Biochemist: A binder here must cover an exposed, greasy patch of methionine, leucine and alanine while accommodating charged residues at its rim. The target is a sensory transduction regulator from Gammaproteobacteria.

Target sequence: MTTPTKPDRALLERWLRDCHVAFEHCGECEALHIVAIQNLDGVVDSRLFLEHYGLLFTTELEIRPMAMLALTADIGRLSLDYPTLKLFLDIVDDATPQLVIAGVLPAGAGLTSAQCANFLSLTMEGTRQLAAECLDLDYLFPQSSKARSGPSRALH

Starting minibinder: SAEELRRELKELAFKVGKMEMRQEGIDDPEAFRRMEEFHKEVLKGVPDSKLAGMLRVIQAYERELEEEERRRQ

Co-folded model of the target and the binder:
């Protein structure tokens, strides 16, 4: 029952269903796309990977270009406030800068379903809180989730 | 050179930051001064290897702000 095992993809997907964590396949990568986090304002993508070393959970936030500078100064504090998450500001030519948020669960000794569930819970909650704080700090583009009436929200 | 890139980035960040603030309804010289001082301090800590990428990001954003201004007219 509690014997650790190294999950394959089928077992990982079963564990996600048991935890009620909705996921999708994009067909272009081997990651599982985590629906609840992808639906958050400012999130470009959210993915769970099954790697040889364990589980990797990544989320990418789209950073307003001028906030890139403020975020550079603030990333140390954010890293301390969210100790279960690794943070990286990714600056790529001709693209909007992104804050990459990563959680890792090493699986060299195997995992139980309870360890996976706890990892998903902590990582998703931390990611949600960090994304919300980034919105409050005006680091992200204005909200564009769910249908809104009228085109007047531009430049808010 | 890195020194030239850092100077260019500082100047562009102030110019574009001011454009952005004005489009958001902020036209306050003290707010502009605080932003300029903040950027100057932050840029001292930016690694040389990231300067060119940051400059190109802000240059692209400047064009987006200019396009948005045209759409509003």
């Amino acid at each position: 029952m509690t014997t650790p095992t190294k999950p394959d993809r089928a077992l990982l997907e079963r564990w996600l269903r048991d935890c009620h964590v909705a996921f999708e396949h994009c067909g272009e990568c081997e990651a599982l796309h985590i629906v609840a986090i992808q639906n958050l304002d400012g999130v470009v993508d959210s993915r769970l990977f099954l790697e040889h070393y364990g589980l990797l959970f990544t989320t990418e936030l789209e950073i307003r270009p001028m906030a890139m500078l403020a975020l550079t100064a603030d990333i140390g504090r954010l890293s301390l406030d969210y100790p279960t998450l690794k943070l990286f500001l990714d600056i790529v030519d001709d693209a909007t800068p992104q804050l990459v948020i990563a959680g890792v669960l090493p699986a060299g000794a195997g995992l139980t379903s309870a360890q996976c569930a706890n990892f998903l819970s902590l990582t998703m909650e931390g990611t949600r809180q960090l994304a919300a704080e980034c919105l409050d700090l005006d680091y992200l583009f204005p909200q564009s989730s769910k249908a809104r009436s009228g085109p007047s929200r531009a430049l808010h | 050179s890195a020194e030239e890139l850092r100077r260019e980035l500082k100047e562009l960040a102030f110019k574009v930051g001011k454009m952005e603030m004005r489009q958001e309804g902020i036209d306050d010289p003290e707010a502009f001064r605080r932003m300029e001082e903040f950027h100057k301090e932050v840029l001292k800590g930016v690694p040389d290897s990231k300067l060119a990428g940051m400059l190109r990001v802000i240059q692209a954003y400047e064009r987006e702000l200019e396009e948005e201004e045209r759409r509003r007219q």

Structural biologist: All structures and binding effects here are computed, not measured. Binder Val16 and Glu20 on helix 1 meet target Met66, while helix 2 covers target Leu69, Ala70 and Ala73. Helix 3 lies across target Pro65, Met68 and Ile91, its Arg56 pairing with target Asp93. Each design is compared with the best so far, the reference. Residues are the binder's unless marked as the target's.

Biochemist: Do Leu5 to Glu and His39 to Tyr make a better binder?

Structural biologist: Yes, in the prediction, and this becomes the reference. On helix 2, His39 touches target Leu69, whereas tyrosine's larger ring also reaches target Met66, plausibly burying more nonpolar surface. Ile58 gains target Leu69. Position 5 makes no lasting contact, but neither mutation is tested alone.

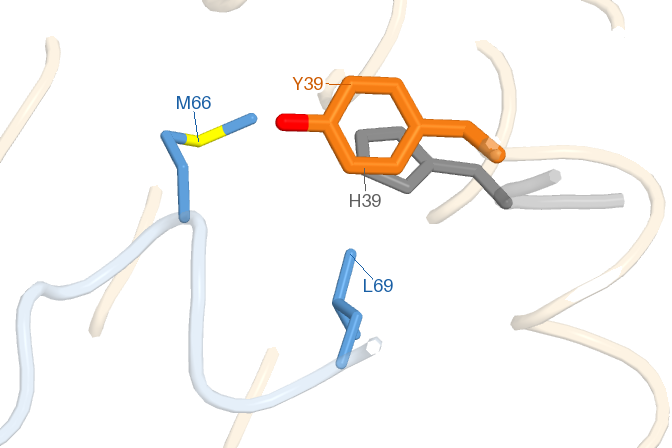
His39 to Tyr beside target Met66 and Leu69, with the old side chain gray, the new orange and target residues blue. Throughout, dashed lines are the polar contacts of just the one model drawn; the text follows the consensus of the predictions, so the two can differ.

Biochemist: How would you describe the impact of Val42 to Lys with Ala60 to Lys?

Structural biologist: Negligible, as modelled, so the reference stays. On helix 2, lysine's hydrocarbon stem covers target Leu69 and Ala70 as valine does. Lys60 on helix 3 settles against target Asp94, while Ile58 leaves target Leu69.

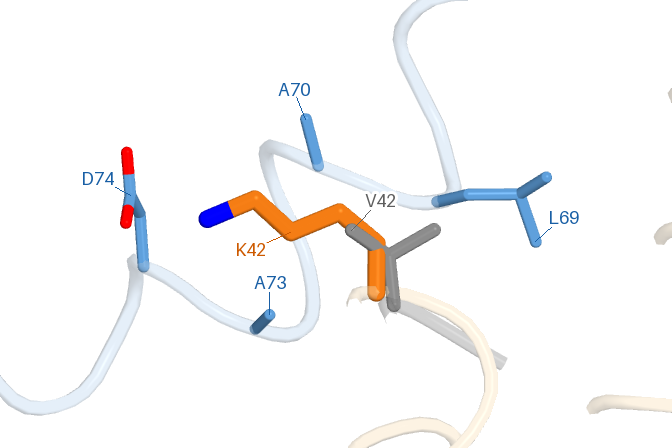
Val42 to Lys near target Leu69, Ala70 and Asp74.

Biochemist: Is Glu20 to Ile with Glu68 to Tyr favourable?

Structural biologist: No, it is predicted to be strongly unfavourable. Glu20 grazes target Arg64 and Met66; isoleucine grazes only the methionine, and the binder shifts. Losing a negative charge near arginine may matter. Position 68, on helix 3, has no stable contact either way.

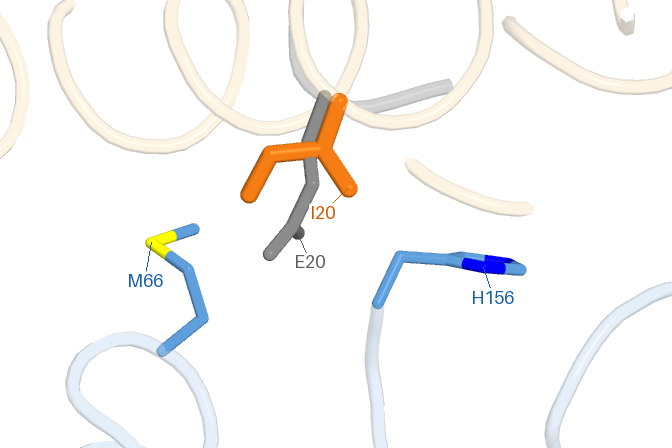
Glu20 to Ile near target Met66, with the old binder overlaid on the new pose.

Biochemist: After Val57 to Phe and Arg71 to Ser, how well does it bind?

Structural biologist: About as well, by prediction, so neither helix 3 mutation is kept. Phe57 retains target Pro65, Met68 and Pro97 and adds Ile91, but the Arg56 salt bridge disappears, perhaps offsetting that gain. Position 71 stays off the interface.

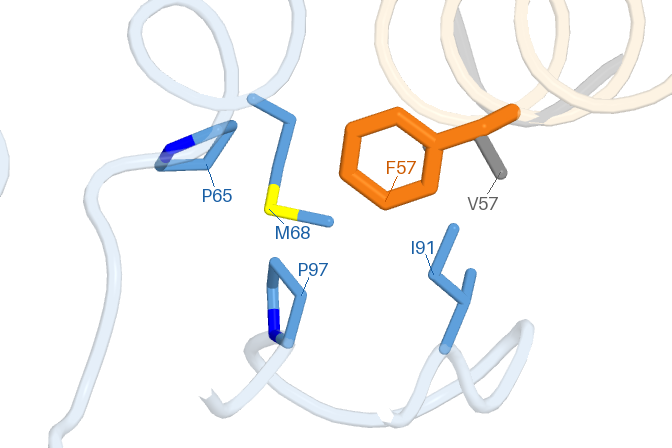
Val57 to Phe, overlaid among target Pro65, Met68, Ile91 and Pro97.

Biochemist: Do Gly17 to Phe, Val42 to Ile and Glu68 to Thr improve binding?

Structural biologist: No, computed binding is worse. Phe17 on helix 1 still only brushes target Met66, Ile42 trades target Ala70 for Ala73, and Thr68 finds no partner. Tyr39 loses target Met66 and Ile58 loses target Leu69, suggesting that added bulk disturbs neighbouring packing.

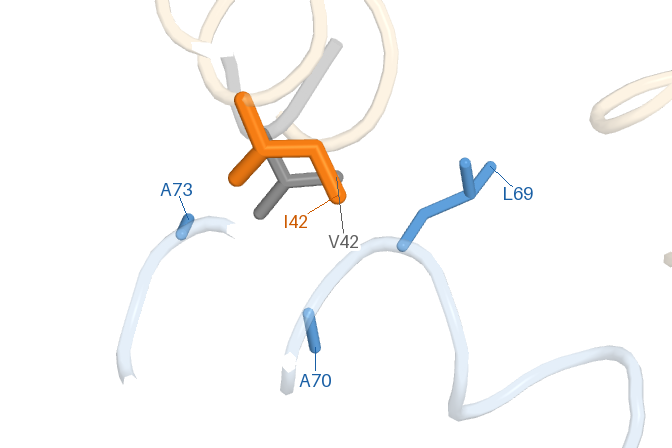
Val42 to Ile beside target Leu69, Ala70 and Ala73.

Biochemist: What is the impact of Val42 to Lys with Lys50 to Met?

Structural biologist: Positive, as predicted, and both enter the reference. Lys42 keeps valine's contacts. On helix 3, Lys50 skims target Leu89 and Ile91, whereas methionine rests against that leucine. An uncharged chain plausibly suits this greasy spot, especially since Lys42 brings no gain when paired with Lys60.

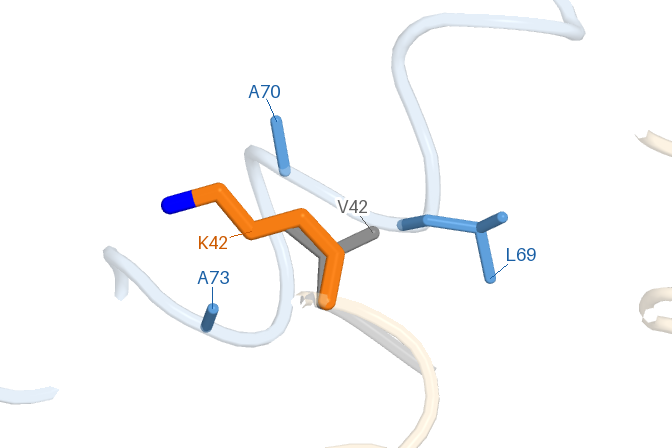
Val42 to Lys against target Leu69, Ala70 and Ala73.

Biochemist: Is Arg56 to Lys with Val57 to Ala a favourable change?

Structural biologist: Neutral in the model, so the reference stands. Lysine preserves the salt bridge to target Asp93. Alanine keeps target Met68 but gives up Pro65 and Pro97, suggesting that position 57 tolerates some loss of packing.

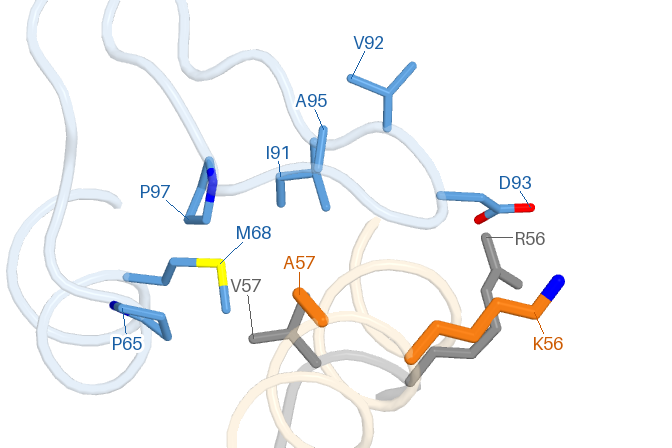
Arg56 to Lys and Val57 to Ala near target Pro65, Met68, Asp93 and Pro97.

Biochemist: How well does it bind after Lys42 to Glu and Tyr61 to Phe?

Structural biologist: Less well, the prediction says. Glu42 still covers target Leu69 and Ala70, and Phe61 on helix 3 still covers target Pro65 and Met66, but Met50 leaves target Leu89. Charge reversal near target Asp74, or the missing hydroxyl, could contribute.

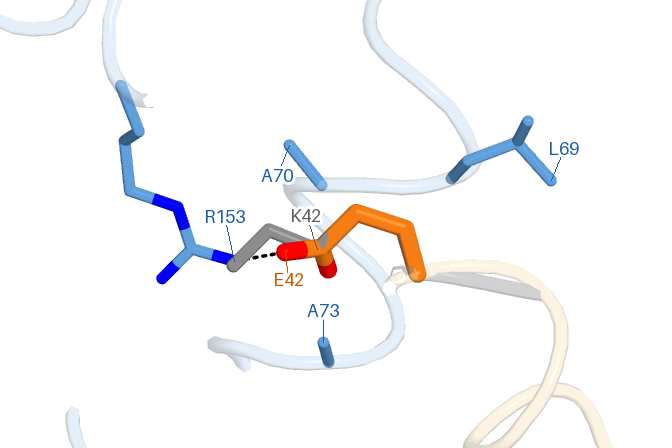
Lys42 to Glu, overlaid beside target Leu69, Ala70 and Ala73.

Biochemist: Do Lys42 to Phe, Gly53 to Thr and Val57 to Lys make a better binder?

Structural biologist: No, a far worse one is predicted. Phe42 adds target Ala73, and Thr53 on helix 3 presses against target Ile91. Lys57 abandons both target prolines and hydrogen-bonds to the backbone of target Val92, Asp93 and Ala95. Those bonds may not repay stripping water from its charge.

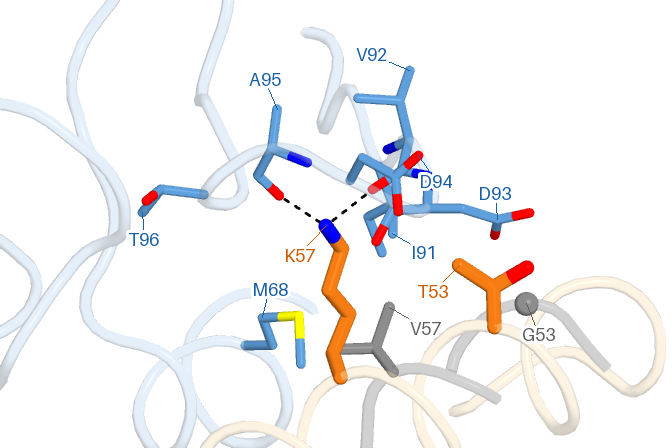
Gly53 to Thr and Val57 to Lys near target Ile91, Val92, Asp93 and Ala95.

Biochemist: How do Tyr39 to His and Pro47 to Val affect binding?

Structural biologist: Very negatively, by computation. In the reference, Tyr39 covers target Met66 and Leu69, and loop residue Pro47 brushes target Thr72. This design cannot be placed reliably, so its contacts are unknown. A smaller ring or a looser loop might be responsible.

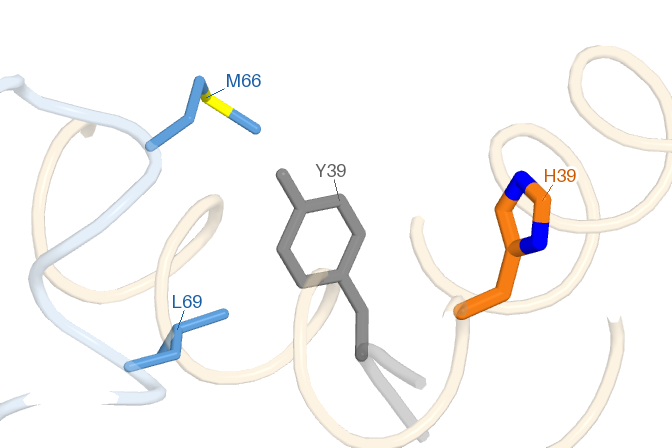
Tyr39 to His, superimposed on the earlier pose beside target Met66 and Leu69.

Biochemist: Are Met50 to Val and Gly53 to Trp favourable?

Structural biologist: No, highly unfavourable in the model. Where glycine scarcely reaches the target, tryptophan spans target Met68, Leu89 and Ile91. However, Val50 loses contact, Met54 leaves target Ile91 and Arg56 releases target Asp93. Despite gains elsewhere, the large ring may displace useful neighbours.

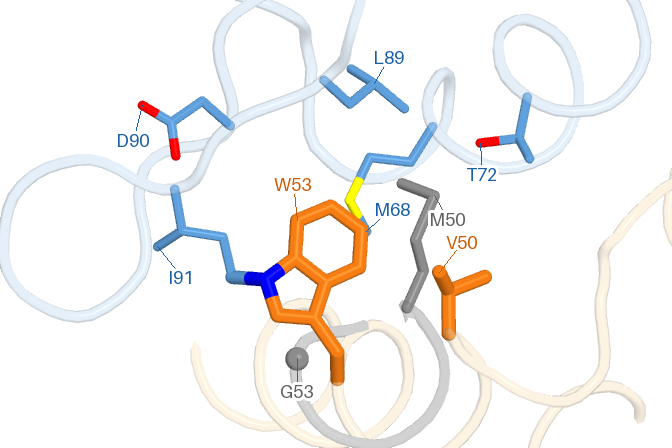
Met50 to Val and Gly53 to Trp near target Met68, Leu89 and Ile91.

Biochemist: After Tyr39 to Phe, Lys42 to Arg and Tyr61 to Leu, how does it bind?

Structural biologist: Much less well, as computed. All three keep their partners among target Pro65, Met66, Leu69 and Ala70, so the contacts don't explain it. Chemically, position 39 loses a hydroxyl, 42 gains a broader charged tip and 61 loses its ring.

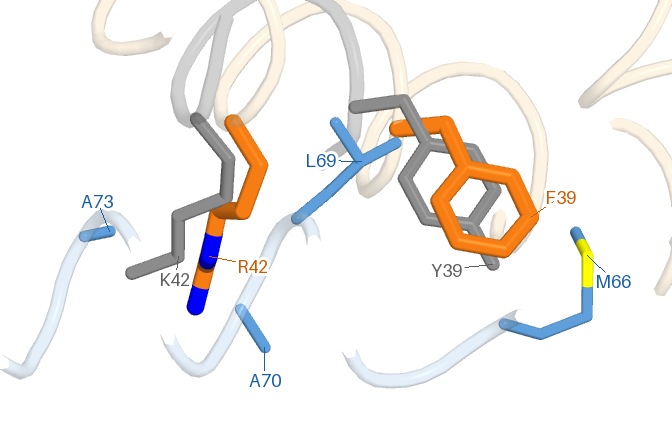
Tyr39 to Phe and Lys42 to Arg beside target Met66, Leu69 and Ala70.

Biochemist: Do Gly17 to Ile and Leu43 to Phe improve the binder?

Structural biologist: No, predicted binding is far worse. Phe43 on helix 2 meets target Leu69, as leucine does. Ile17 now presses on target Met66 while Tyr39 loses it. That loss also accompanies Phe17, suggesting that Gly17 leaves room for the tyrosine.

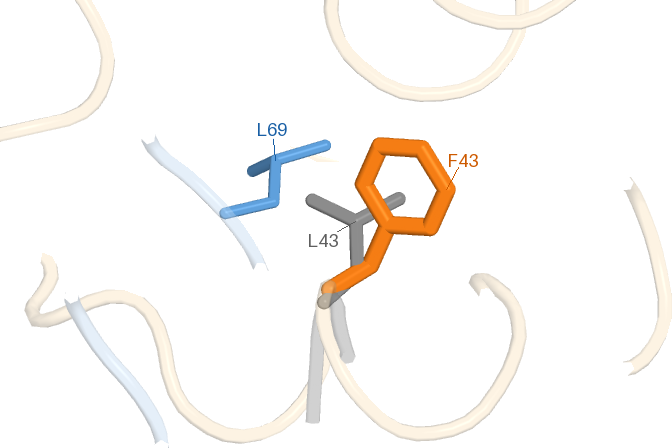
Leu43 to Phe against target Leu69.

Biochemist: What impact do Ala13 to Leu and Met54 to Phe have?

Structural biologist: A negligible one is expected, and neither is kept. Leu13 on helix 1 closes onto target Met66 and Leu69. Phe54 on helix 3 exchanges target Thr72 for Leu69 and Leu89. Tyr39 and Met50 respectively lose those leucines, so packing seems merely redistributed.

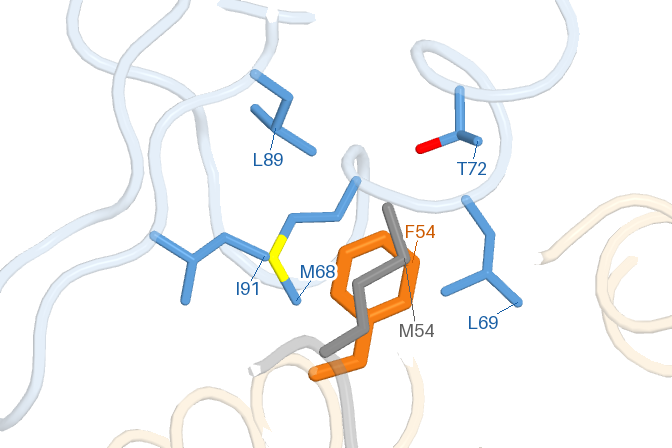
Met54 to Phe among target Met68, Leu69, Leu89 and Ile91.

Biochemist: Is Met54 to Tyr with Ile58 to Phe favourable?

Structural biologist: No, the prediction is strongly unfavourable. Tyr54 hydrogen-bonds to target Thr72, and both rings add target Leu69. Yet Met50 loses target Leu89, and Arg56 fits less closely against target Asp93. Two new rings may overcrowd this face of helix 3.

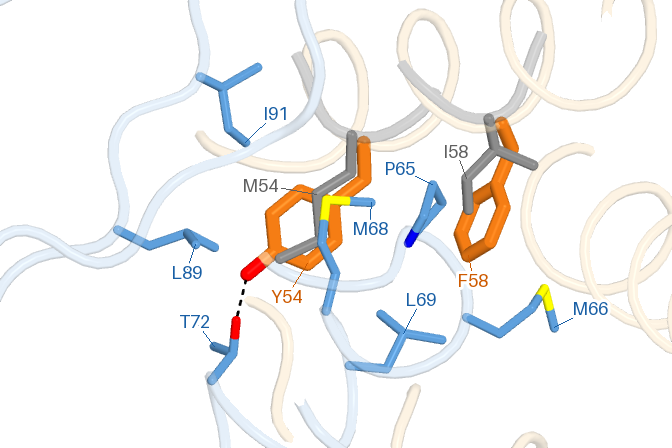
Met54 to Tyr and Ile58 to Phe near target Met68, Leu69 and Thr72.

Biochemist: After Ala13 to Val, Met54 to Val and Ala60 to Lys, how well does it bind?

Structural biologist: Better, by prediction, and all three join the reference. Val13 and Val54 engage target Leu69, with position 54 releasing target Met68 and Ile91. Lys60 just grazes target Asp93. Tyr39 gains a hydrogen bond to target Met66's backbone, and Lys42 pairs with target Asp74. The smaller Val54 may permit a snugger fit, though its effect isn't isolated.

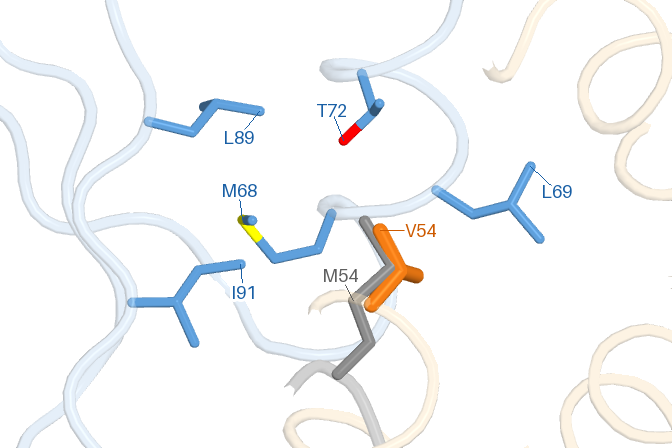
Met54 to Val near target Met68, Leu69, Thr72 and Ile91.

Biochemist: Do Lys42 to Val, Val54 to Met and Lys60 to Ala make a better binder?

Structural biologist: No, a much worse one in the model. Met54 regains target Met68 and Ile91, but Val42 cannot pair with target Asp74, and Ala60 loses contact. Loop residue Val46 leaves target Leu69, Thr72 and Ala73. Lost charge and loop packing may both count.

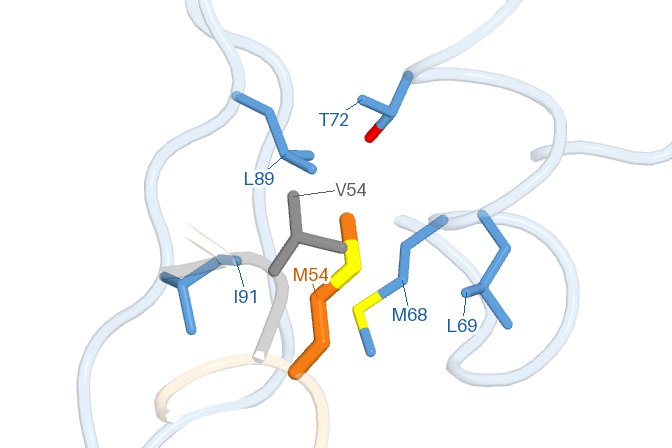
Val54 to Met among target Met68, Leu69, Thr72 and Ile91.

Biochemist: Which design is best overall?

Structural biologist: The one carrying Glu5, Val13, Tyr39, Lys42, Met50, Val54 and Lys60, which is predicted to bind far better than the start.

Its sequence: SAEEERRELKELVFKVGKMEMRQEGIDDPEAFRRMEEFYKEKLKGVPDSMLAGVLRVIQKYERELEEEERRRQ

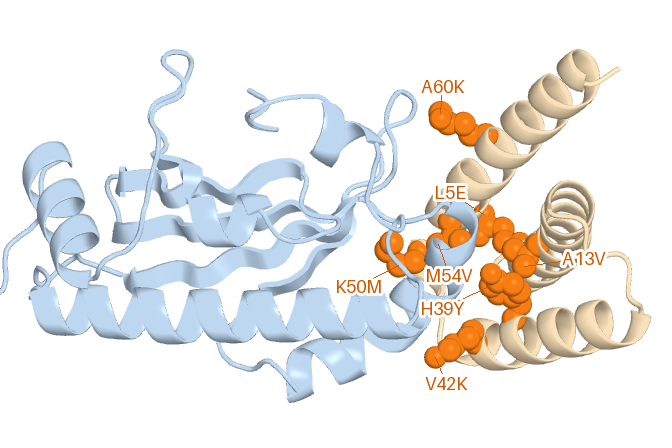
The final complex, with the target pale blue, the binder pale orange and changed side chains as orange spheres.

Biochemist: What does this target want from a binder?

Structural biologist: The predictions favour a nonpolar centre with positive charges at its edge. Aliphatic Leu9, Val13, Leu43, Val46 and Val54 surround target Leu69. Val16, Ile58 and the rings of Tyr39 and Tyr61 cover target Met66, with Tyr39 also bonding to its backbone. Met50 meets target Leu89, and Val57 meets target Met68, where smaller or larger nonpolar groups seem tolerated. Lys42 and Arg56 pair with target Asp74 and Asp93.

Because mutations come in groups, the warnings are tentative. The predictions disfavour designs that enlarge Gly17 or Gly53, put rings at both 54 and 58, place lysine at 57, remove the positive charge at 42, or replace Glu20, Tyr39, Pro47 or Tyr61. Extra contacts from one side chain often come at a neighbour's expense.